# Side-chain swaps in a minibinder against a Thermoprotei NadR/Ttd14 AAA domain protein

A helical tyrosine, met by side chains from two binder helices, was the most distinctive residue of the site on the target, a NadR/Ttd14 AAA domain-containing protein from Thermoprotei.

Target sequence: MHIIVAGGPCTGKTTLINNLKKELSKRGYSVYVIRDWAREIIREQKEMGGNILPWKNRVAFEIEVIKRHTSEYSKLGSYDFILEDGGPFLALSYCKVDNVELPRKWVQYLLSFKDKVDIVLVTDELSEYFTDRERWENLDYARKVHYEIILQHLELFGNKVYFIGAADDPSKRIRRALEIIFANIGKGLNG

Starting 64-residue binder: MYELTPQQRRAAENILRRLAGAPEIQAELARKVAGTESEGDFMEVLFEMPDVLADYTSEQIRKQ

Predicted starting complex, target first:
């Protein structure tokens, strides 16, 4: 089962992913977490003085994220669960908010990948949360990104999209996520 | 008068269809969507609905 956790920069996606991996592994499932390529690329570019950064060149940055994701995904073995923190479709939302265009070749690749996804879990993060230490976004920008993430994932994934809510209750978020995951085990074979 | 974009309309329709089993909740959300006068108003509706949808989803799963 392939699961995307989608949400803006202040939604606690990483915490939810880490807790899902822990709980699913404890229950005996094999779990692979796709690397956070956005964070990794930012770190690498800063160390080398590079310019492939979201605040310098959004399009080049998102292309690099997609390339890294594609390479990693192509090498995956068999797992019961594959978890994504944000996933590759965030590129569409960030490009939309930044008013730049991802080249058609990369949009077509993302569309060809969408059928790999079994469910999308949308996290809430309104004004009560703050992003990690990579604070390159302001609160209004973060809200616009989150809005575009909801719209675009609903457009792409339709009824595969589930809202978790419970922004202030991490334990409730985990319980809801697990309920949705186990309610959907096997349904991906039926469509 | 504000008109939803095609994408916004499809998103609203998707969400409303999920609530067909809870017609009072569905009608209230439909009224909130119909009352939007800006993109910002629609954004606020989308940000308010996740708890409503999540509670309803949990209820349906538990009724199995």
């Amino acid at each position: 089962m392939h699961i995307i956790v989608a949400g803006g920069p202040c939604t606690g996606k990483t915490t939810l992913i880490n807790n899902l991996k822990k709980e699913l592994s404890k229950r005996g499932y094999s779990v692979y977490v796709i690397r956070d390529w956005a964070r990794e690329i930012i770190r690498e570019q800063k160390e080398m003085g590079g310019n492939i950064l979201p605040w310098k060149n959004r399009v080049a940055f998102e292309i690099e994220v997609i390339k890294r994701h594609t390479s990693e995904y192509s090498k995956l073995g068999s797992y019961d669960f594959i978890l994504e923190d944000g996933g590759p479709f965030l590129a569409l939302s960030y490009c939309k908010v930044d008013n730049v265009e991802l080249p058609r070749k990369w949009v077509q690749y993302l569309l060809s990948f969408k059928d790999k996804v079994d469910i999308v879990l949308v996290t809430d993060e309104l004004s009560e949360y703050f992003t990690d230490r990579e604070r390159w976004e302001n609160l209004d920008y973060a809200r616009k990104v989150h809005y575009e993430i909801i719209l675009q994932h609903l457009e792409l994934f339709g009824n595969k999209v589930y809202f978790i809510g419970a922004a202030d209750d991490p334990s409730k978020r985990i319980r809801r996520a697990l309920e949705i995951i186990f309610a959907n085990i096997g349904k991906g074979l039926n469509g | 008068m504000y008109e939803l974009t095609p994408q916004q309309r499809r998103a609203a329709e998707n969400i409303l269809r999920r609530l067909a089993g809870a017609p009072e909740i569905q009608a209230e959300l439909a009224r909130k969507v119909a009352g939007t006068e800006s993109e910002g108003d629609f954004m606020e509706v989308l940000f308010e609905m996740p708890d409503v949808l999540a509670d309803y989803t949990s209820e349906q799963i538990r009724k199995q």

That tyrosine, target Y147, belonged to a largely nonpolar surface with I150, L151, L154 and F163, bordered by charged residues including R143, E155, R176 and E179. Binder helices 1 and 3 covered the site. Each candidate was made from the best design so far, called the template, and compared with it. All structures and outcomes were computed, and none was measured in an experiment.

Candidate 1. Q64→W replaced the binder's last residue, which had no steady target contact. The predicted interaction was weaker than the template's. The tryptophan only grazed target A183 and K187, probably leaving its large ring mostly exposed.

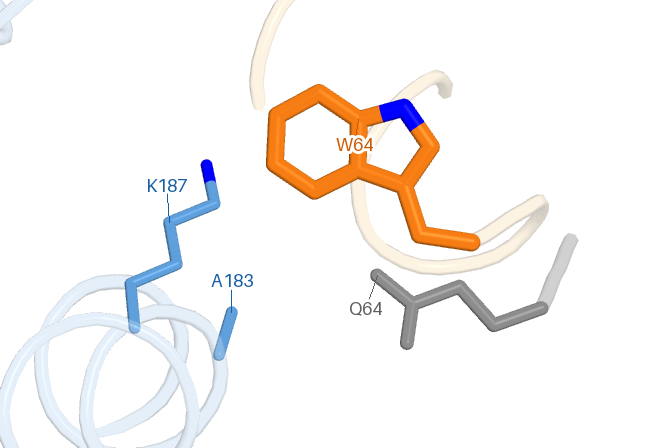
Q64→W near target A183 and K187, with the old side chain gray, the new one orange and target residues blue. These views use one predicted model apiece and draw its polar contacts as dashes; the text counts only contacts that most of the models share.

Candidate 2. F47→V and R62→L changed helix 3, where F47 lay against target R143, H146, Y147 and I150, and R62 formed a salt bridge with target E179. Next to the template, this candidate was predicted to bind far worse. Valine reached only H146 and Y147, and leucine scarcely met E179. Lost packing and lost charge pairing may both have contributed.

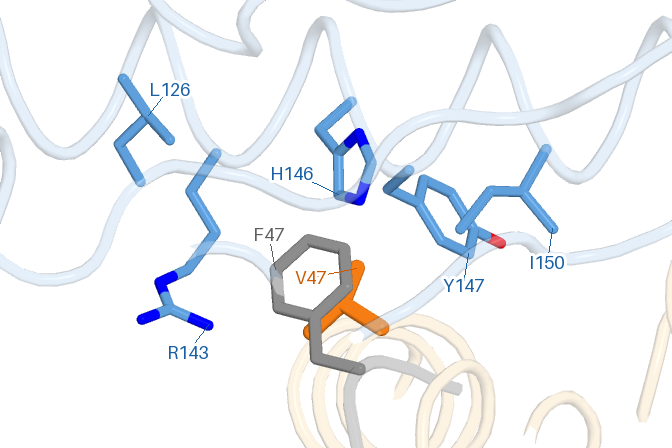
F47→V among target R143, H146, Y147 and I150.

Candidate 3. E39→M and A54→K altered helix 3, where E39 touched target Y147 near the like-charged E148, and A54 sat against target I164 and R176. Predicted affinity fell sharply. The binder could not be placed reliably, so its new contacts were unknown. A long, positive lysine may have fitted poorly beside R176, although its effect was not isolated.

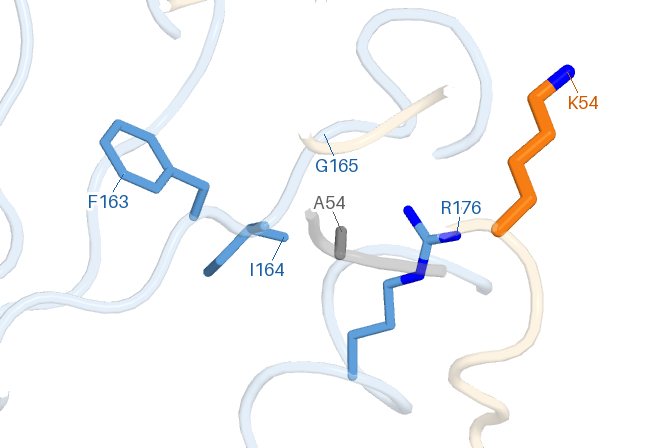
A54→K, overlaid on the template's pose, near target I164 and R176.

Candidate 4. A54→E alone replaced the same alanine beside target I164 and R176. The modelled interaction was greatly weakened, and no dependable binding arrangement emerged. Glutamate could in principle have paired with R176, so the result suggested that limited room mattered more than charge.

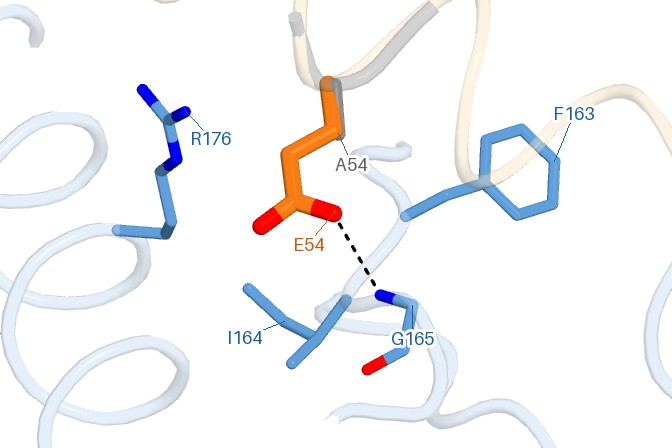
A54→E beside target F163, I164, G165 and R176.

Candidate 5. M49→E changed a helix 3 residue with no steady target contact. The candidate showed greatly reduced predicted binding, and its placement was uncertain. Interface contacts did not explain this, though a charge here may have disturbed the binder's own packing.

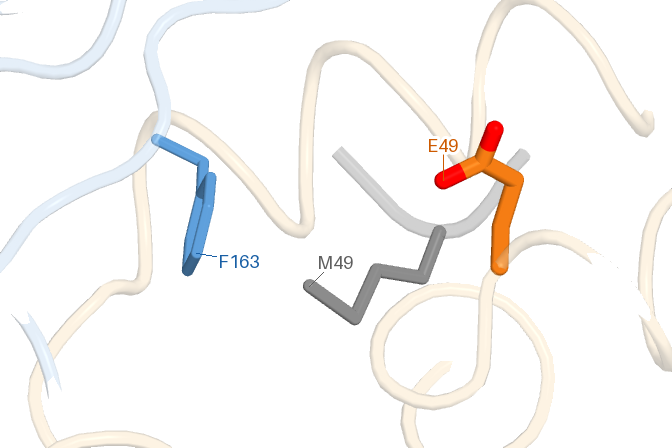
M49→E, overlaid on the template's pose, with target F163.

Candidate 6. L53→M and A54→L changed helix 3 neighbours, the first resting on target F163 and the second on I164 and R176. The pair severely impaired predicted binding and left the binder's position unresolved. All three larger replacements for A54 had thus accompanied large losses, consistent with crowding, although M53 may also have contributed here.

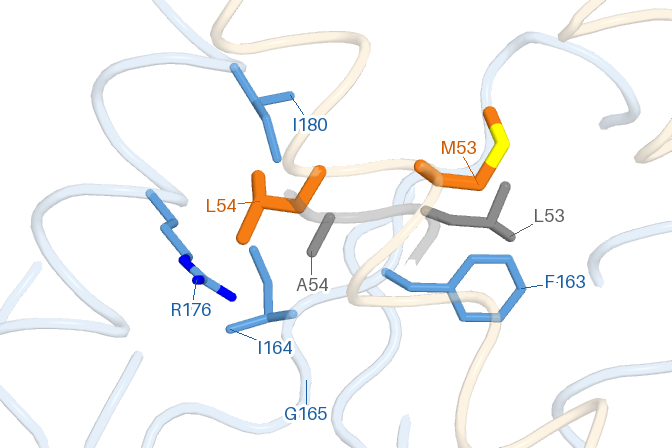
L53→M and A54→L near target F163, I164 and R176.

Candidate 7. G40→D and M43→Y altered helix 3, where G40 had no steady target contact and M43 leaned on target Y147. Carrying both, the binder formed a stronger predicted interaction and became the template. Y43 still met Y147, while D40 made no lasting contact. Binder I15 and L46 gained packing against target F163 and I150, respectively, and binder E39 eased away from Y147 and E148. Aromatic packing, a helix steadied by replacing glycine, or both could have been responsible.

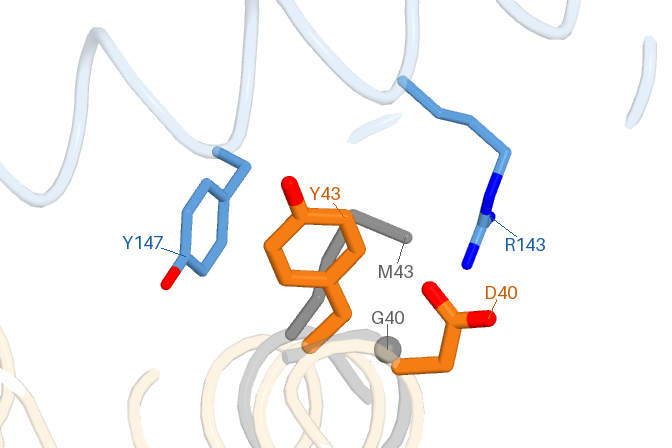
G40→D and M43→Y with target R143 and Y147.

Candidate 8. D51→E and I61→Y changed helix 3, where D51 lay near the like-charged target D124 and I61 touched target E179, I180 and A183. Against the new template, the candidate was predicted to bind far worse. E51 stayed near D124 but added a salt bridge to target R176 and a hydrogen bond to the target's A166 backbone, while Y61 kept the isoleucine's partners. These contacts did not account for the loss, though tyrosine may have been too bulky.

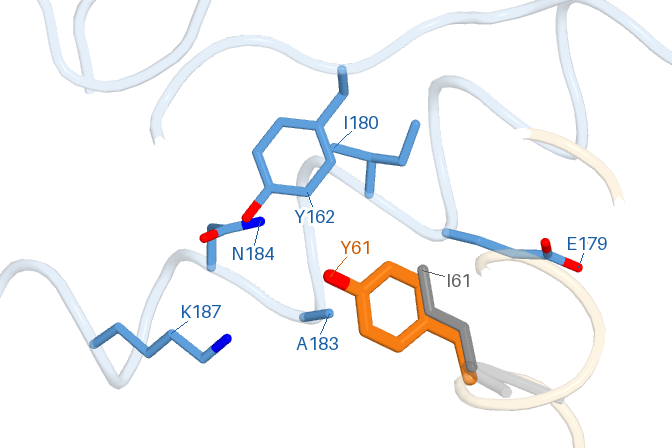
I61→Y against target E179, I180 and A183.

Candidate 9. I15→L changed a helix 1 residue touching target L154 and F163, and D55→F replaced the helix 3 salt-bridge partner of target R176. Computed affinity dropped steeply. L15 kept both contacts, but F55 only brushed R176, and binder L46 lost its packing against target I150 and L151. The broken charge pair was a plausible cause, though the swaps were not separated.

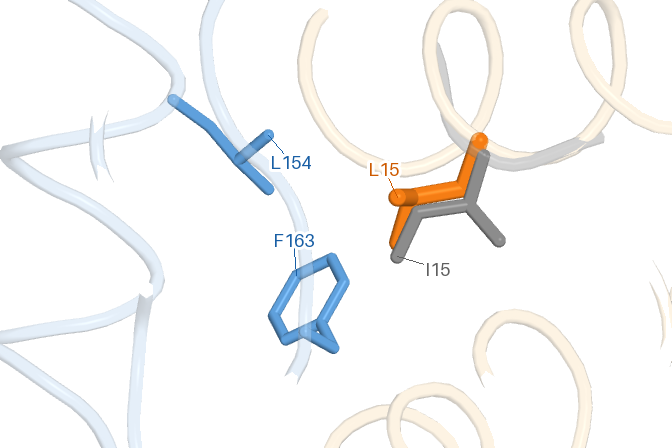
I15→L beside target L154 and F163.

Candidate 10. E39→S shortened a helix 3 residue that by now only skimmed target Y147. The predicted interaction was much weakened, with no reliable placement of the binder. So slight a contact did not explain the loss, and the glutamate may instead have supported the binder's fold.

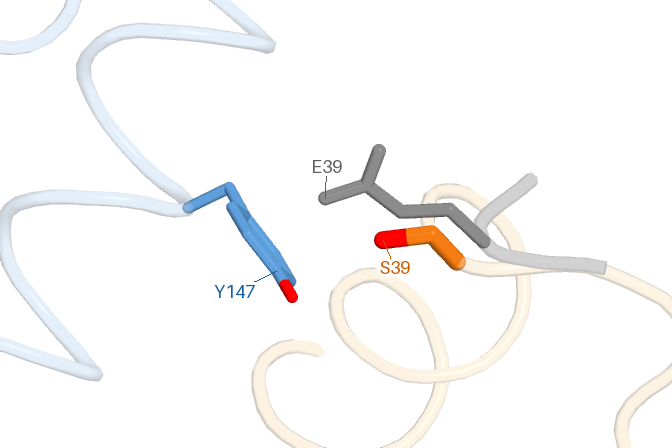
E39→S, overlaid on the template's pose, near target Y147.

Candidate 11. I15→L and I61→L exchanged two isoleucines, the first against target L154 and F163 and the second against E179, I180 and A183. The candidate showed reduced predicted binding. Both leucines kept those partners, suggesting that side-chain shape mattered at one or both positions.

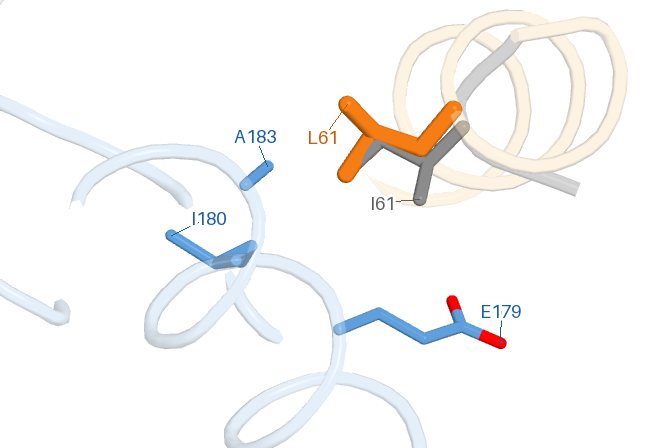
I61→L against target E179, I180 and A183.

Candidate 12. N14→K replaced a helix 1 residue hydrogen-bonded to target N159. The swap strongly impaired modelled binding. Lysine bonded to the backbone of target L154 instead, and binder I15 lost contact with target F163. The shorter, neutral amide probably suited the spacing better.

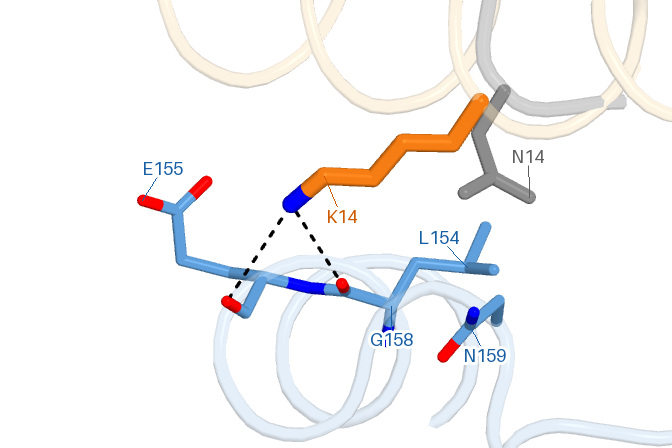
N14→K near target L154, E155, G158 and N159.

Candidate 13. F47→V, this time alone, removed the ring that spanned target R143, H146, Y147 and I150. The binder's predicted interaction was weaker than the template's. Valine retained only H146, apparently being too short to cover the patch. The larger loss in candidate 2 hinted at an added cost from R62→L, although the templates differed.

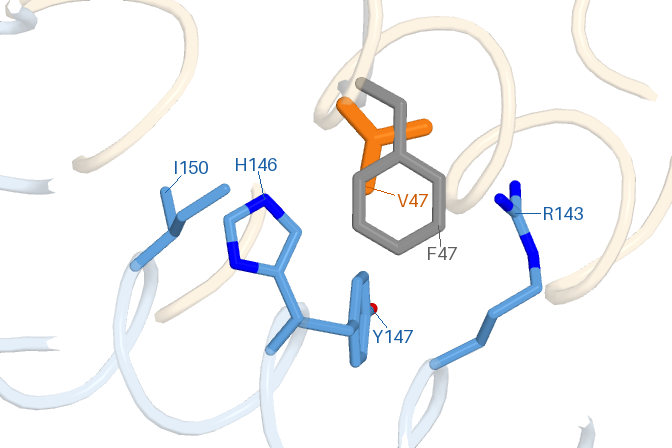
F47→V with target R143, H146, Y147 and I150.

Candidate 14. I15→P replaced the helix 1 contact with target L154 and F163. Relative to the template, the candidate was expected to bind far worse, and its position on the target was uncertain. Proline lacks a backbone amide hydrogen and probably disrupted the helix.

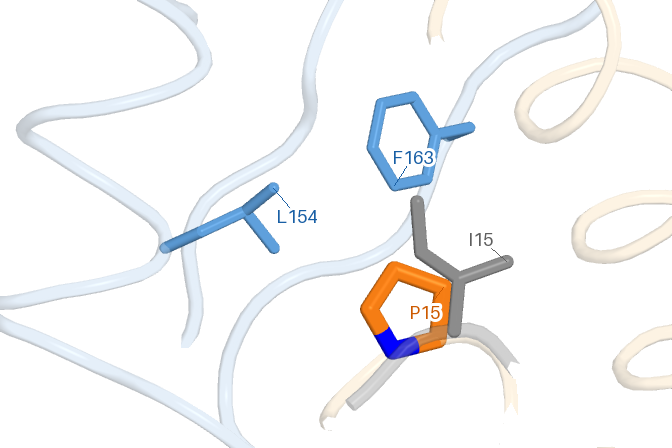
I15→P beside target L154 and F163.

Candidate 15. P50→T changed a helix 3 residue resting on target F163. Predicted affinity went up, and the swap was kept. Threonine held F163 and also reached target I150, although binder I15 lost F163 and binder R18 lost its contacts with target G158 and N159. The added packing, or a more regular helix without proline, may have outweighed those losses.

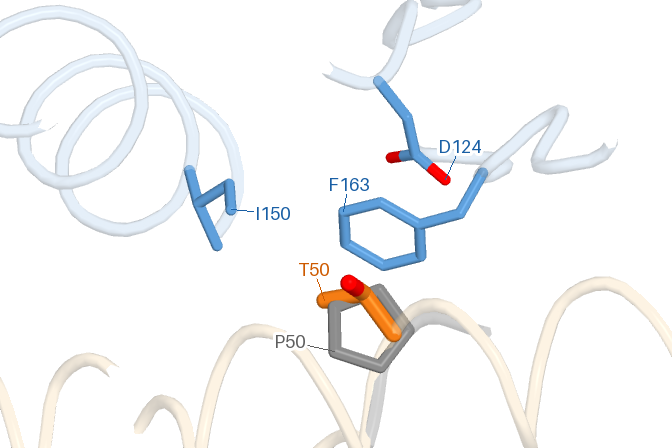
P50→T among target D124, I150 and F163.

Candidate 15 was the best design overall. It carried G40→D, M43→Y and P50→T, had a confidently modelled interface and was predicted to bind better than the starting binder.

Final sequence: MYELTPQQRRAAENILRRLAGAPEIQAELARKVAGTESEDDFYEVLFEMTDVLADYTSEQIRKQ

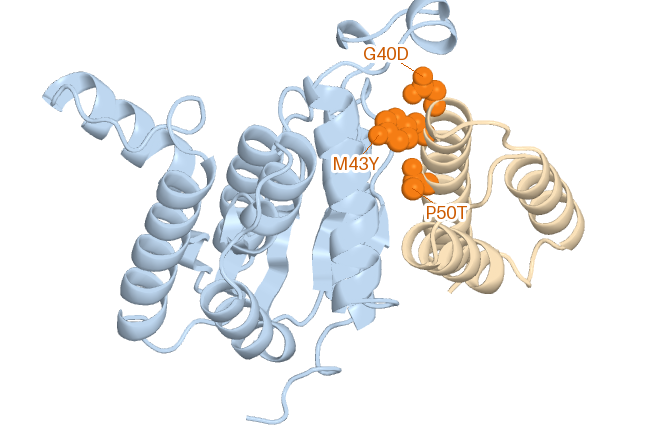
The final complex, with the target pale blue, the binder pale orange and the swapped side chains D40, Y43 and T50 as orange spheres.

For this target, the predictions favored aromatic and nonpolar cover around Y147 and I150, supplied by binder F42, Y43, L46 and F47. The ring at position 47 outperformed valine, while the benefit of Y43 was seen only together with D40. Near target F163, they favored threonine over proline at binder position 50 and a small residue at 54. The best design also kept isoleucines at 15 and 61, the hydrogen bond from binder N14 to target N159, and salt bridges from binder R10, E44 and D55 to target E155, R143 and R176, respectively.

The predictions argued against enlarging binder A54, shrinking F47, or placing lysine at 14 or proline at 15. They also disfavored E39→S, M49→E and Q64→W, so even positions with little or no target contact could not be treated as free to change.